# Substitutions in a minibinder against an ASCH domain-containing protein

The binder covers a mixed surface on an ASCH domain-containing protein from Paracoccaceae. Strands and loops present basic and polar side chains, while neighbouring helices contribute aromatic ones. The binder, 67 residues long, meets this surface with its first and third helices, an internal loop and its C-terminal tail.

Target: MMVAYSFQRQFIEPIQMGIRDPFADGAKLQTIRAHRKRHARAGEMLQLYCGMRTKNCMKIVPDQECEDVFNIRFEVAKSAIKDIYIGLSEPCFELPKINEFAQADGFADADAMRDFWLASHGEGLFEGVLIKWFPEEHVAARTARALAA

Starting binder: MSPADILTEELFEAIVEKFKDSFKFGKVSDEAKEEIAAFLKENGVEISPDDPLFEDILDAVQDEFMN

Co-folded model of the target and the binder:
């Protein structure tokens, strides 16, 4: 089963960097989308396009296996992205975690992520899904989270 | 059939620009959906808001505002 997502041109290189070096800062290994009828599930293949619904459609990278899909909620404020809840467990308040999260989403840091969301949506609350891909990194990230708990 | 089969790039970009305030945080009201359907009809694309292809168009427009 396959699910397709379209990306802005600015995310082409971050997504391609995720294939070349998934540990590089700004390597994009995840995406955030609003709730919709059809989202990927863990184990399904993700098709990652730029311009997907146009005649200029291009596939950014070979299809990626979906690692996990989480519910996500956060506040966009002029000062910061705040109160990130992933899964339904608890907010993420640690600043280094927020920068790492933003980098996995293809941004230089949390401030760049905030600037993107402010420019695109303004201040407010976002609810949706976090869709993650990268098989080797998924195993390492799960192990790190389990040891830290 | 996909949105790329019925929308020119110019029409798609016009939807994104005209309705950007209707997709804040990826939410689109039923009123906004009706306005988008009417805009498409004015431009020669007649599609019901209940058609799965219409939802595909909305998803594609939402993706233009997401990361």
């Amino acid at each position: 089963m396959m699910v397709a997502y379209s990306f802005q041109r600015q995310f082409i290189e971050p997504i391609q960097m995720g294939i070349r070096d998934p540990f590089a800062d700004g390597a994009k290994l995840q995406t955030i989308r609003a709730h919709r009828k059809r989202h990927a599930r863990a184990g399904e293949m993700l098709q990652l396009y730029c311009g997907m619904r146009t005649k200029n459609c291009m596939k950014i990278v070979p299809d990626q296996e979906c690692e996990d899909v989480f519910n996500i909620r956060f506040e966009v404020a002029k000062s910061a992205i705040k109160d990130i809840y992933i899964g339904l467990s608890e907010p993420c308040f640690e600043l280094p975690k927020i920068n790492e999260f933003a980098q996995a989403d293809g941004f230089a840091d949390a401030d760049a992520m905030r600037d993107f969301w402010l420019a695109s949506h303004g201040e407010g609350l976002f609810e949706g899904v976090l869709i993650k891909w990268f098989p080797e990194e998924h195993v390492a990230a799960r192990t790190a989270r389990a040891l830290a708990a | 059939m996909s949105p790329a089969d019925i929308l020119t790039e110019e029409l798609f970009e016009a939807i994104v620009e005209k309705f950007k305030d209707s997709f804040k945080f990826g939410k689109v009201s039923d009123e906004a959906k009706e306005e988008i359907a009417a805009f498409l009809k004015e431009n020669g694309v007649e599609i019901s808001p209940d058609d799965p292809l219409f939802e595909d168009i909305l998803d594609a427009v939402q993706d233009e505002f997401m990361n």

All structures and outcomes here are computed, and none comes from a binding measurement. Each variant is compared with the incumbent, the best design so far. Residues written with a letter and number, such as R33, belong to the target, while binder residues are given by position.

1. The first variant changes D to S at position 63 and N to M at position 67. The aspartate, in helix 3, forms salt bridges with target R33 and R36, and the terminal asparagine lies against F11, F107 and F116 while hydrogen bonding to D105. The predicted loss is large. Methionine packs more widely, reaching I32, M113 and W117, but gives up the D105 bond, and serine makes neither salt bridge. Extra packing apparently cannot replace these polar contacts.

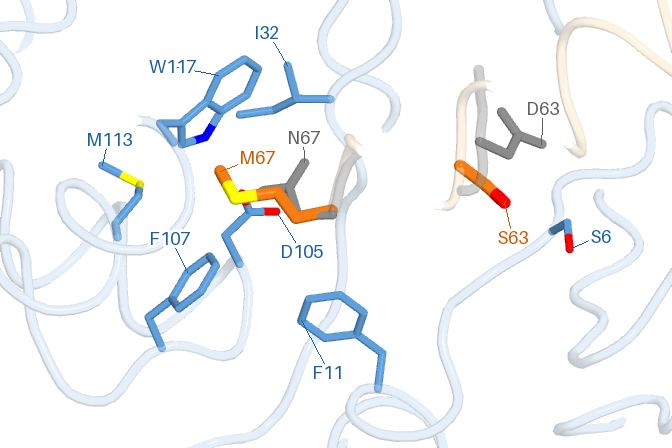
Positions 63 (D to S) and 67 (N to M), with old side chains in gray, new ones in orange, and target residues including S6, F11, D105 and W117 in blue. Each close-up shows one of several predicted models, with close polar atoms joined by dashes; some don't hold up in repeat predictions, and the text doesn't count them.

2. Next come F to H at position 65, whose backbone bonds to target H121, and N to F at position 67, the partner of D105. This variant ranks worse. Histidine preserves the backbone bond. The new phenylalanine adds contact with W117 but cannot hydrogen bond to D105, a plausible cost even in such aromatic surroundings.

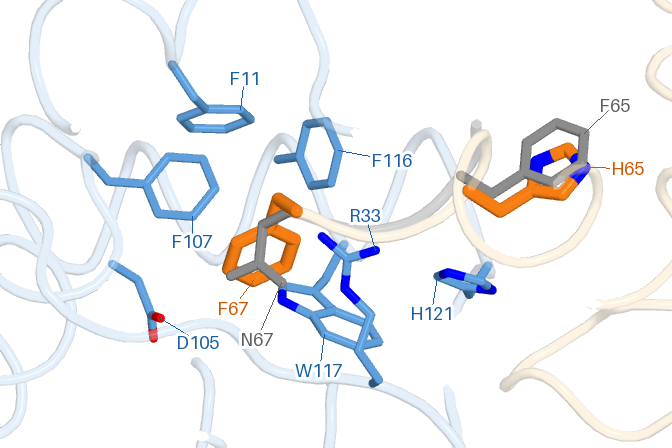
F to H at position 65 and N to F at position 67, with target F11, D105, W117 and H121.

3. V to E at position 61, which has no lasting target contact, accompanies N to Q at position 67, in the aromatic pocket. The pair is predicted to weaken binding. The glutamate finds no partner, while glutamine loses D105 and F107, and the backbone at position 66 lets go of Q8. An amide one methylene longer may fit the pocket poorly.

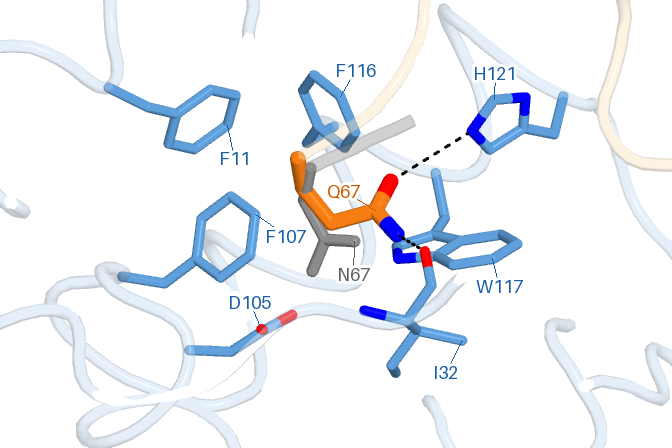
N to Q at position 67, with target F11, D105, F107 and F116.

4. This variant makes F to W at position 25 and D to Y at position 56. The loop phenylalanine rests on a target patch including V76, W117, H121 and F126, and the aspartate only grazes R53. The predicted effect is negative. Tryptophan covers much the same patch but loses the backbone bond to H121, perhaps because its bulk shifts the loop. The tyrosine makes no persistent contact.

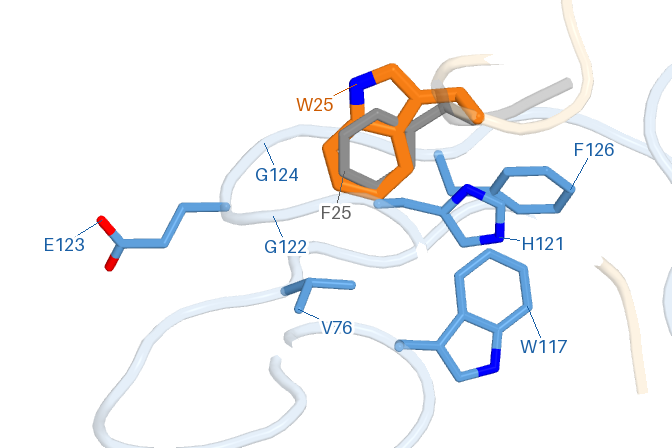
F to W at position 25, with target V76, W117, H121 and F126.

5. V to M at position 16, which does not engage the target, is paired with F to L at position 25, on that same patch. The result is a predicted gain, and the variant becomes the incumbent. Leucine touches only H121 and G124 but keeps the backbone bond, and methionine stays off the target. Position 64 gains a hydrogen bond to S6, while position 63 loses hold of S6 and position 59 loses its salt bridge to R36. These contacts do not readily explain the gain, which could come from either substitution.

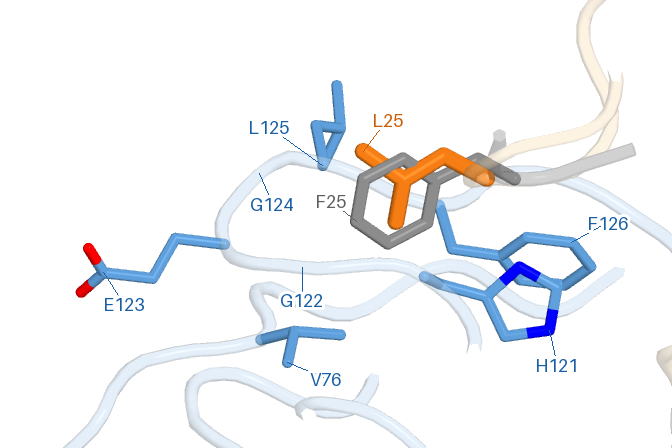
F to L at position 25, with target V76, H121, G124 and F126.

6. The substitutions here are I to V at position 6, clear of the target, and E to P at position 9, where the helix 1 glutamate lies against T54 and K55 and bonds to the K55 backbone. They are predicted to strengthen binding, and both are carried forward. Valine stays clear, and proline retains the packing. Positions 12 and 13 now touch T54, and the glutamate at 13 takes over the bond to K55. Proline is often tolerated at the start of a helix and may help seat this one.

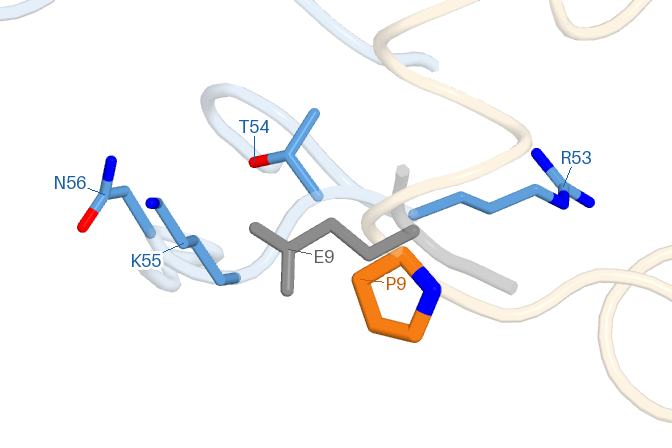
E to P at position 9, with target T54, K55 and N56.

7. L to F at position 25, beside target H121 and G124, comes with D to F at position 63, the partner of R33 and R36. The variant ranks far worse. The restored ring at 25 now reaches I32, R33 and A34, and position 65 loses its bond to H121. The ring at 63 packs against both arginines without pairing with their charges, a likely part of the penalty.

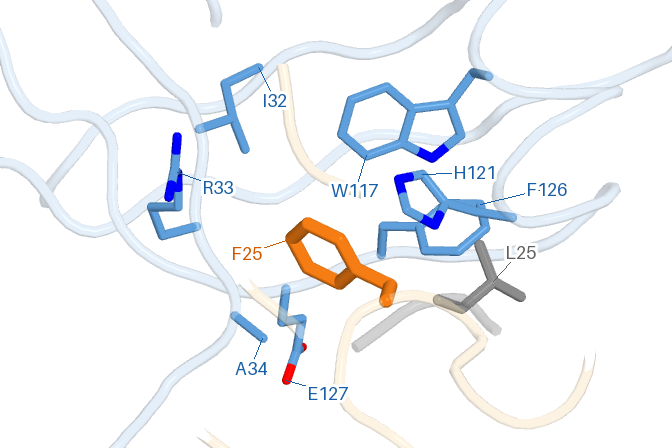
L to F at position 25, with target I32, R33, A34 and H121.

8. Now K to E at position 24 joins E to Q at position 64. The lysine touches target H121 and bonds to the S120 backbone, while the glutamate bonds to S6 and, through its backbone, to Q8. A large loss is predicted. The S120 and Q8 bonds disappear, although glutamine keeps S6 and adds a bond to the M52 backbone. Both substitutions alter charge, and their effects cannot be separated.

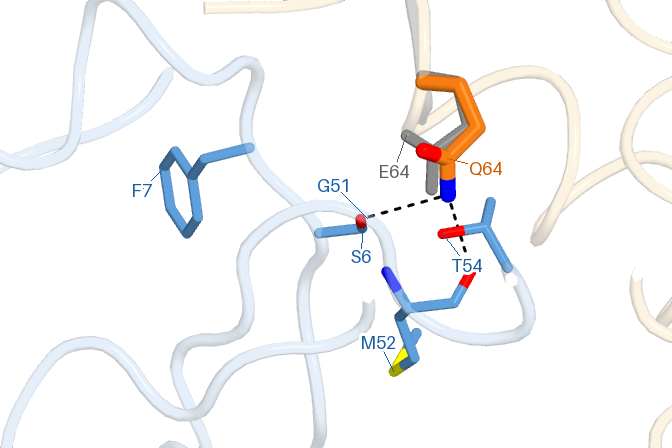
E to Q at position 64, with target S6, G51 and M52.

9. D to E at position 59, which leans on target R36, is combined with M to I at position 66, which packs against R33, W117 and F126 and bonds to Q8 through its backbone. The predicted effect is strongly negative. Glutamate keeps the R36 contact, but isoleucine, while picking up A34, loses W117 and Q8. A shorter, branched side chain probably cannot follow methionine's path.

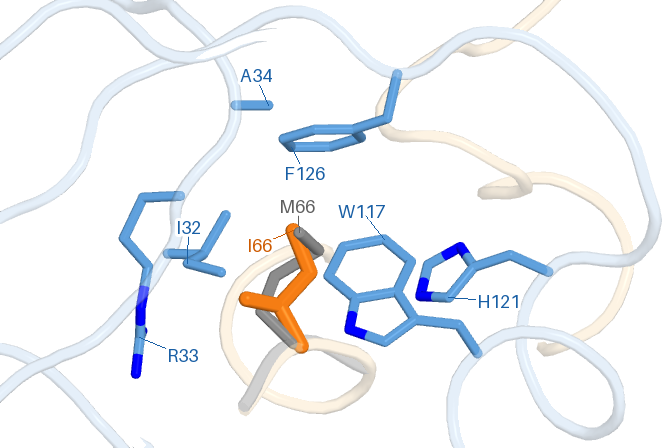
M to I at position 66, with target R33, A34, W117 and F126.

10. This variant carries D to K at position 63, salt-bridged to R33 and R36, and F to Q at position 65, backbone-bonded to H121. It ranks much worse. The model cannot place the binder reliably, so no new contacts can be read, though repulsion between lysine and the target arginines is a reasonable suspicion.

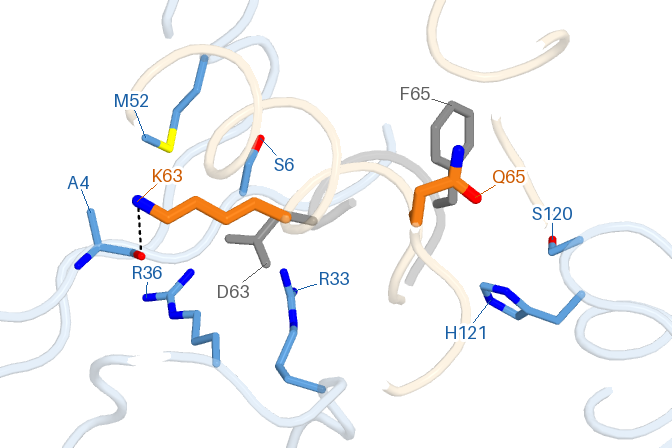
D to K at position 63 and F to Q at position 65, with target R33, R36 and H121.

11. F to L at position 12, which sits on target R53 and T54, is tried with L to F at position 25, next to H121 and G124. Binding is predicted to weaken sharply. The smaller residue at 12 loses T54. The ring at 25 again reaches R33, while position 63 loses its packing there and position 66 its bond to Q8, which suggests crowding of the binder's C-terminal end.

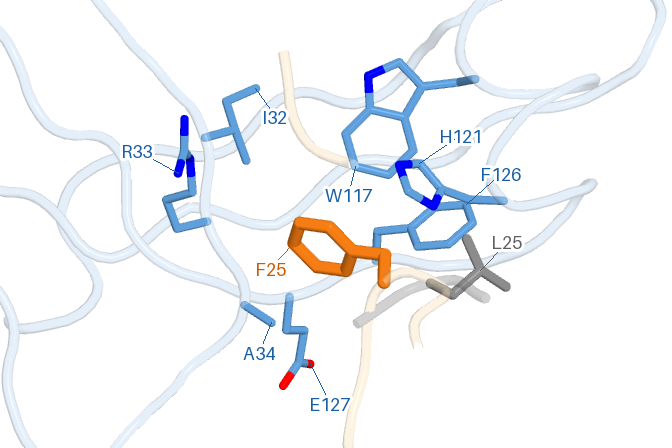
L to F at position 25, with target R33, W117, F126 and E127.

12. The next pair is F to Y at position 65, bonded to target H121, and N to K at position 67, which by now also touches W117 and bonds through its backbone to K28 and T31. The predicted loss is substantial. Tyrosine keeps the H121 bond, but lysine retains only packing on F11 and F116. Despite the acidic D105 nearby, a long charged side chain seems ill suited to this pocket.

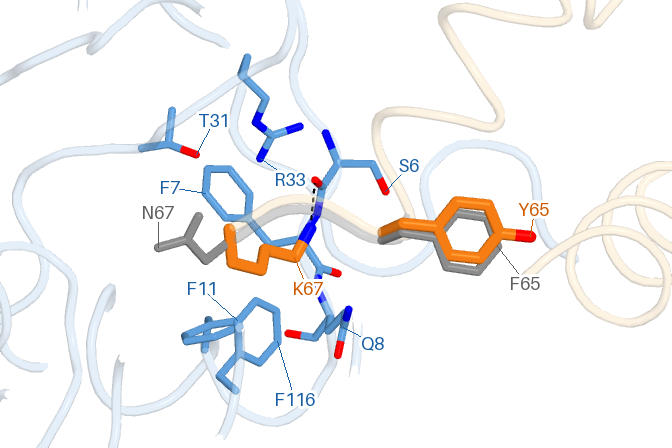
F to Y at position 65 and N to K at position 67, with target F11, T31 and F116.

13. L to Y at position 25, against target H121 and G124, goes with Q to L at position 62, which just brushes A34. The variant ranks far below the incumbent. Position 62 remains marginal, whereas tyrosine spreads across the patch and bonds to the G122 and G124 backbones. Position 63 loses its packing on R33, but the contacts otherwise offer little explanation.

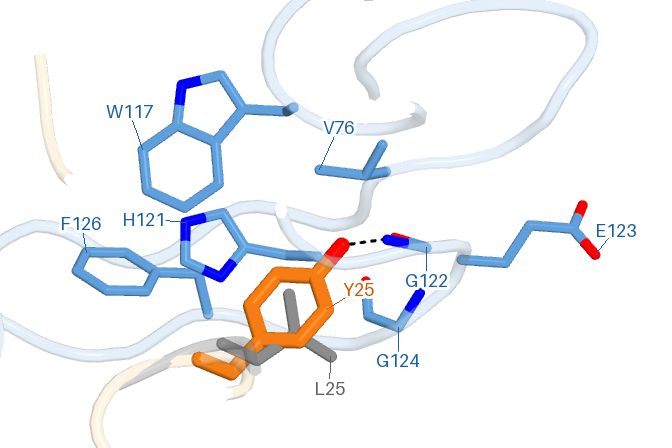
L to Y at position 25, with target W117, G122, G124 and F126.

14. E to M at position 64 and F to L at position 65 alter the end of helix 3, where the glutamate bonds to target S6 and Q8 and the phenylalanine backbone to H121. The predicted effect is heavily negative. All these bonds vanish, leaving methionine against G51 and leucine in only glancing contact. Since even backbone bonds are lost, the helix end has probably shifted.

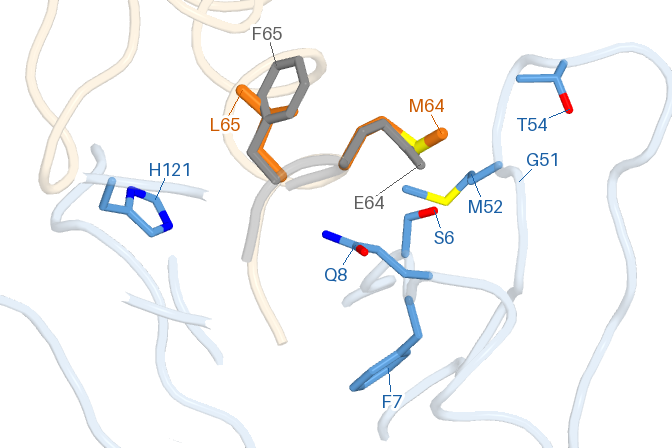
E to M at position 64 and F to L at position 65, with target S6, Q8, G51 and H121.

15. D to S at position 50, a loop site without target contacts, is coupled with A to D at position 60, which packs on R53. This variant ranks better and replaces the incumbent. Serine stays off the target, but the new aspartate adds a salt bridge to R53. The glutamate at position 55 also pairs with K37, though position 24 loses its bond to S120. Better charge matching along helix 3 is the likely reason, although neither substitution is tested alone.

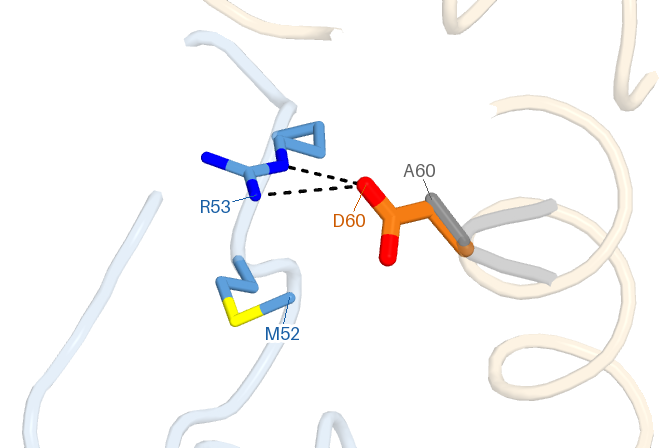
A to D at position 60, with target M52 and R53.

16. Q to A at position 62, now resting on target A34, is made alongside E to W at position 64, bonded to S6 and Q8. Binding is predicted to be much weaker. Alanine loses A34. Tryptophan keeps Q8 but trades S6 for G51, M52 and T54, while helix 1 loses contacts with T54 and K55. The indole may be competing with that helix for the same target loop.

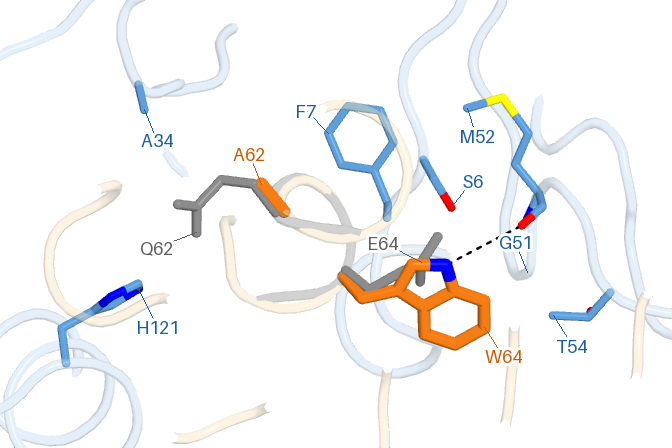
Q to A at position 62 and E to W at position 64, with target S6, A34, G51 and T54.

17. L to Q at position 25, which holds target H121 and G124, is joined by K to L at position 27, which scarcely reaches L125. A large predicted loss follows. Glutamine only skims H121 and lacks the backbone bond, the new leucine makes no lasting contact, and position 65 also loses H121. A polar side chain at 25 may anchor the loop poorly.

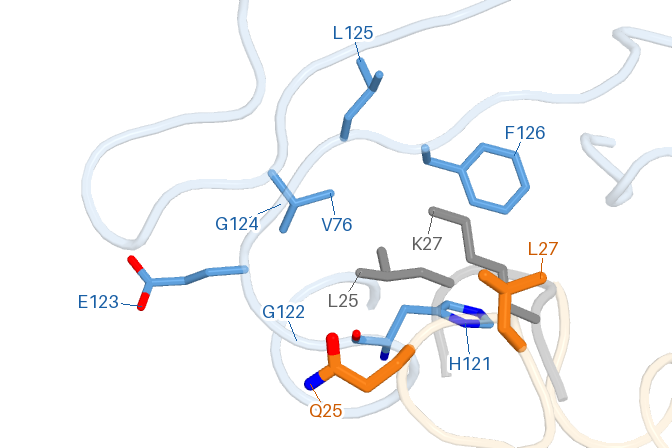
L to Q at position 25 and K to L at position 27, with target H121, G124 and L125.

The best design is variant 15, which includes the substitutions from variants 5 and 6. It ranks far better than the start, and its interface is predicted with confidence.

Final binder: MSPADVLTPELFEAIMEKFKDSFKLGKVSDEAKEEIAAFLKENGVEISPSDPLFEDILDDVQDEFMN

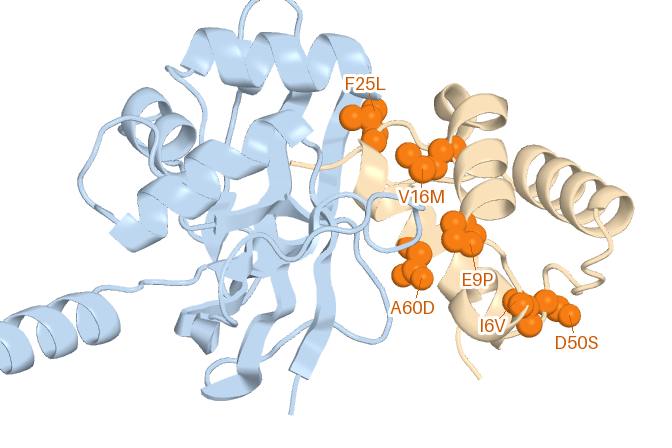
The final complex, with the target in pale blue, the binder in pale orange and side chains that differ from the start as orange spheres.

Since substitutions always come in pairs, the preferences at single positions are inferences. The predictions favor an acidic face on helix 3: aspartate at position 63 for target R33 and R36, aspartate at 60 for R53, and glutamate at 55 for K37. At the C-terminal end they favor glutamate at 64 for S6, phenylalanine at 65 with its backbone bonded to H121, and unbranched methionine at 66 reaching W117 and F126. Position 67 does best with asparagine, which fits among the target's aromatic rings while bonding to D105.

Elsewhere, the preferred arrangement has a compact hydrophobic leucine at position 25 against H121, with proline at 9, phenylalanine at 12 and glutamate at 13 along the T54 and K55 loop. The predictions argue against removing or reversing the charge at 63, placing aromatic or polar residues at 25, and trading the hydrogen bonds at 64 and 67 for more packing.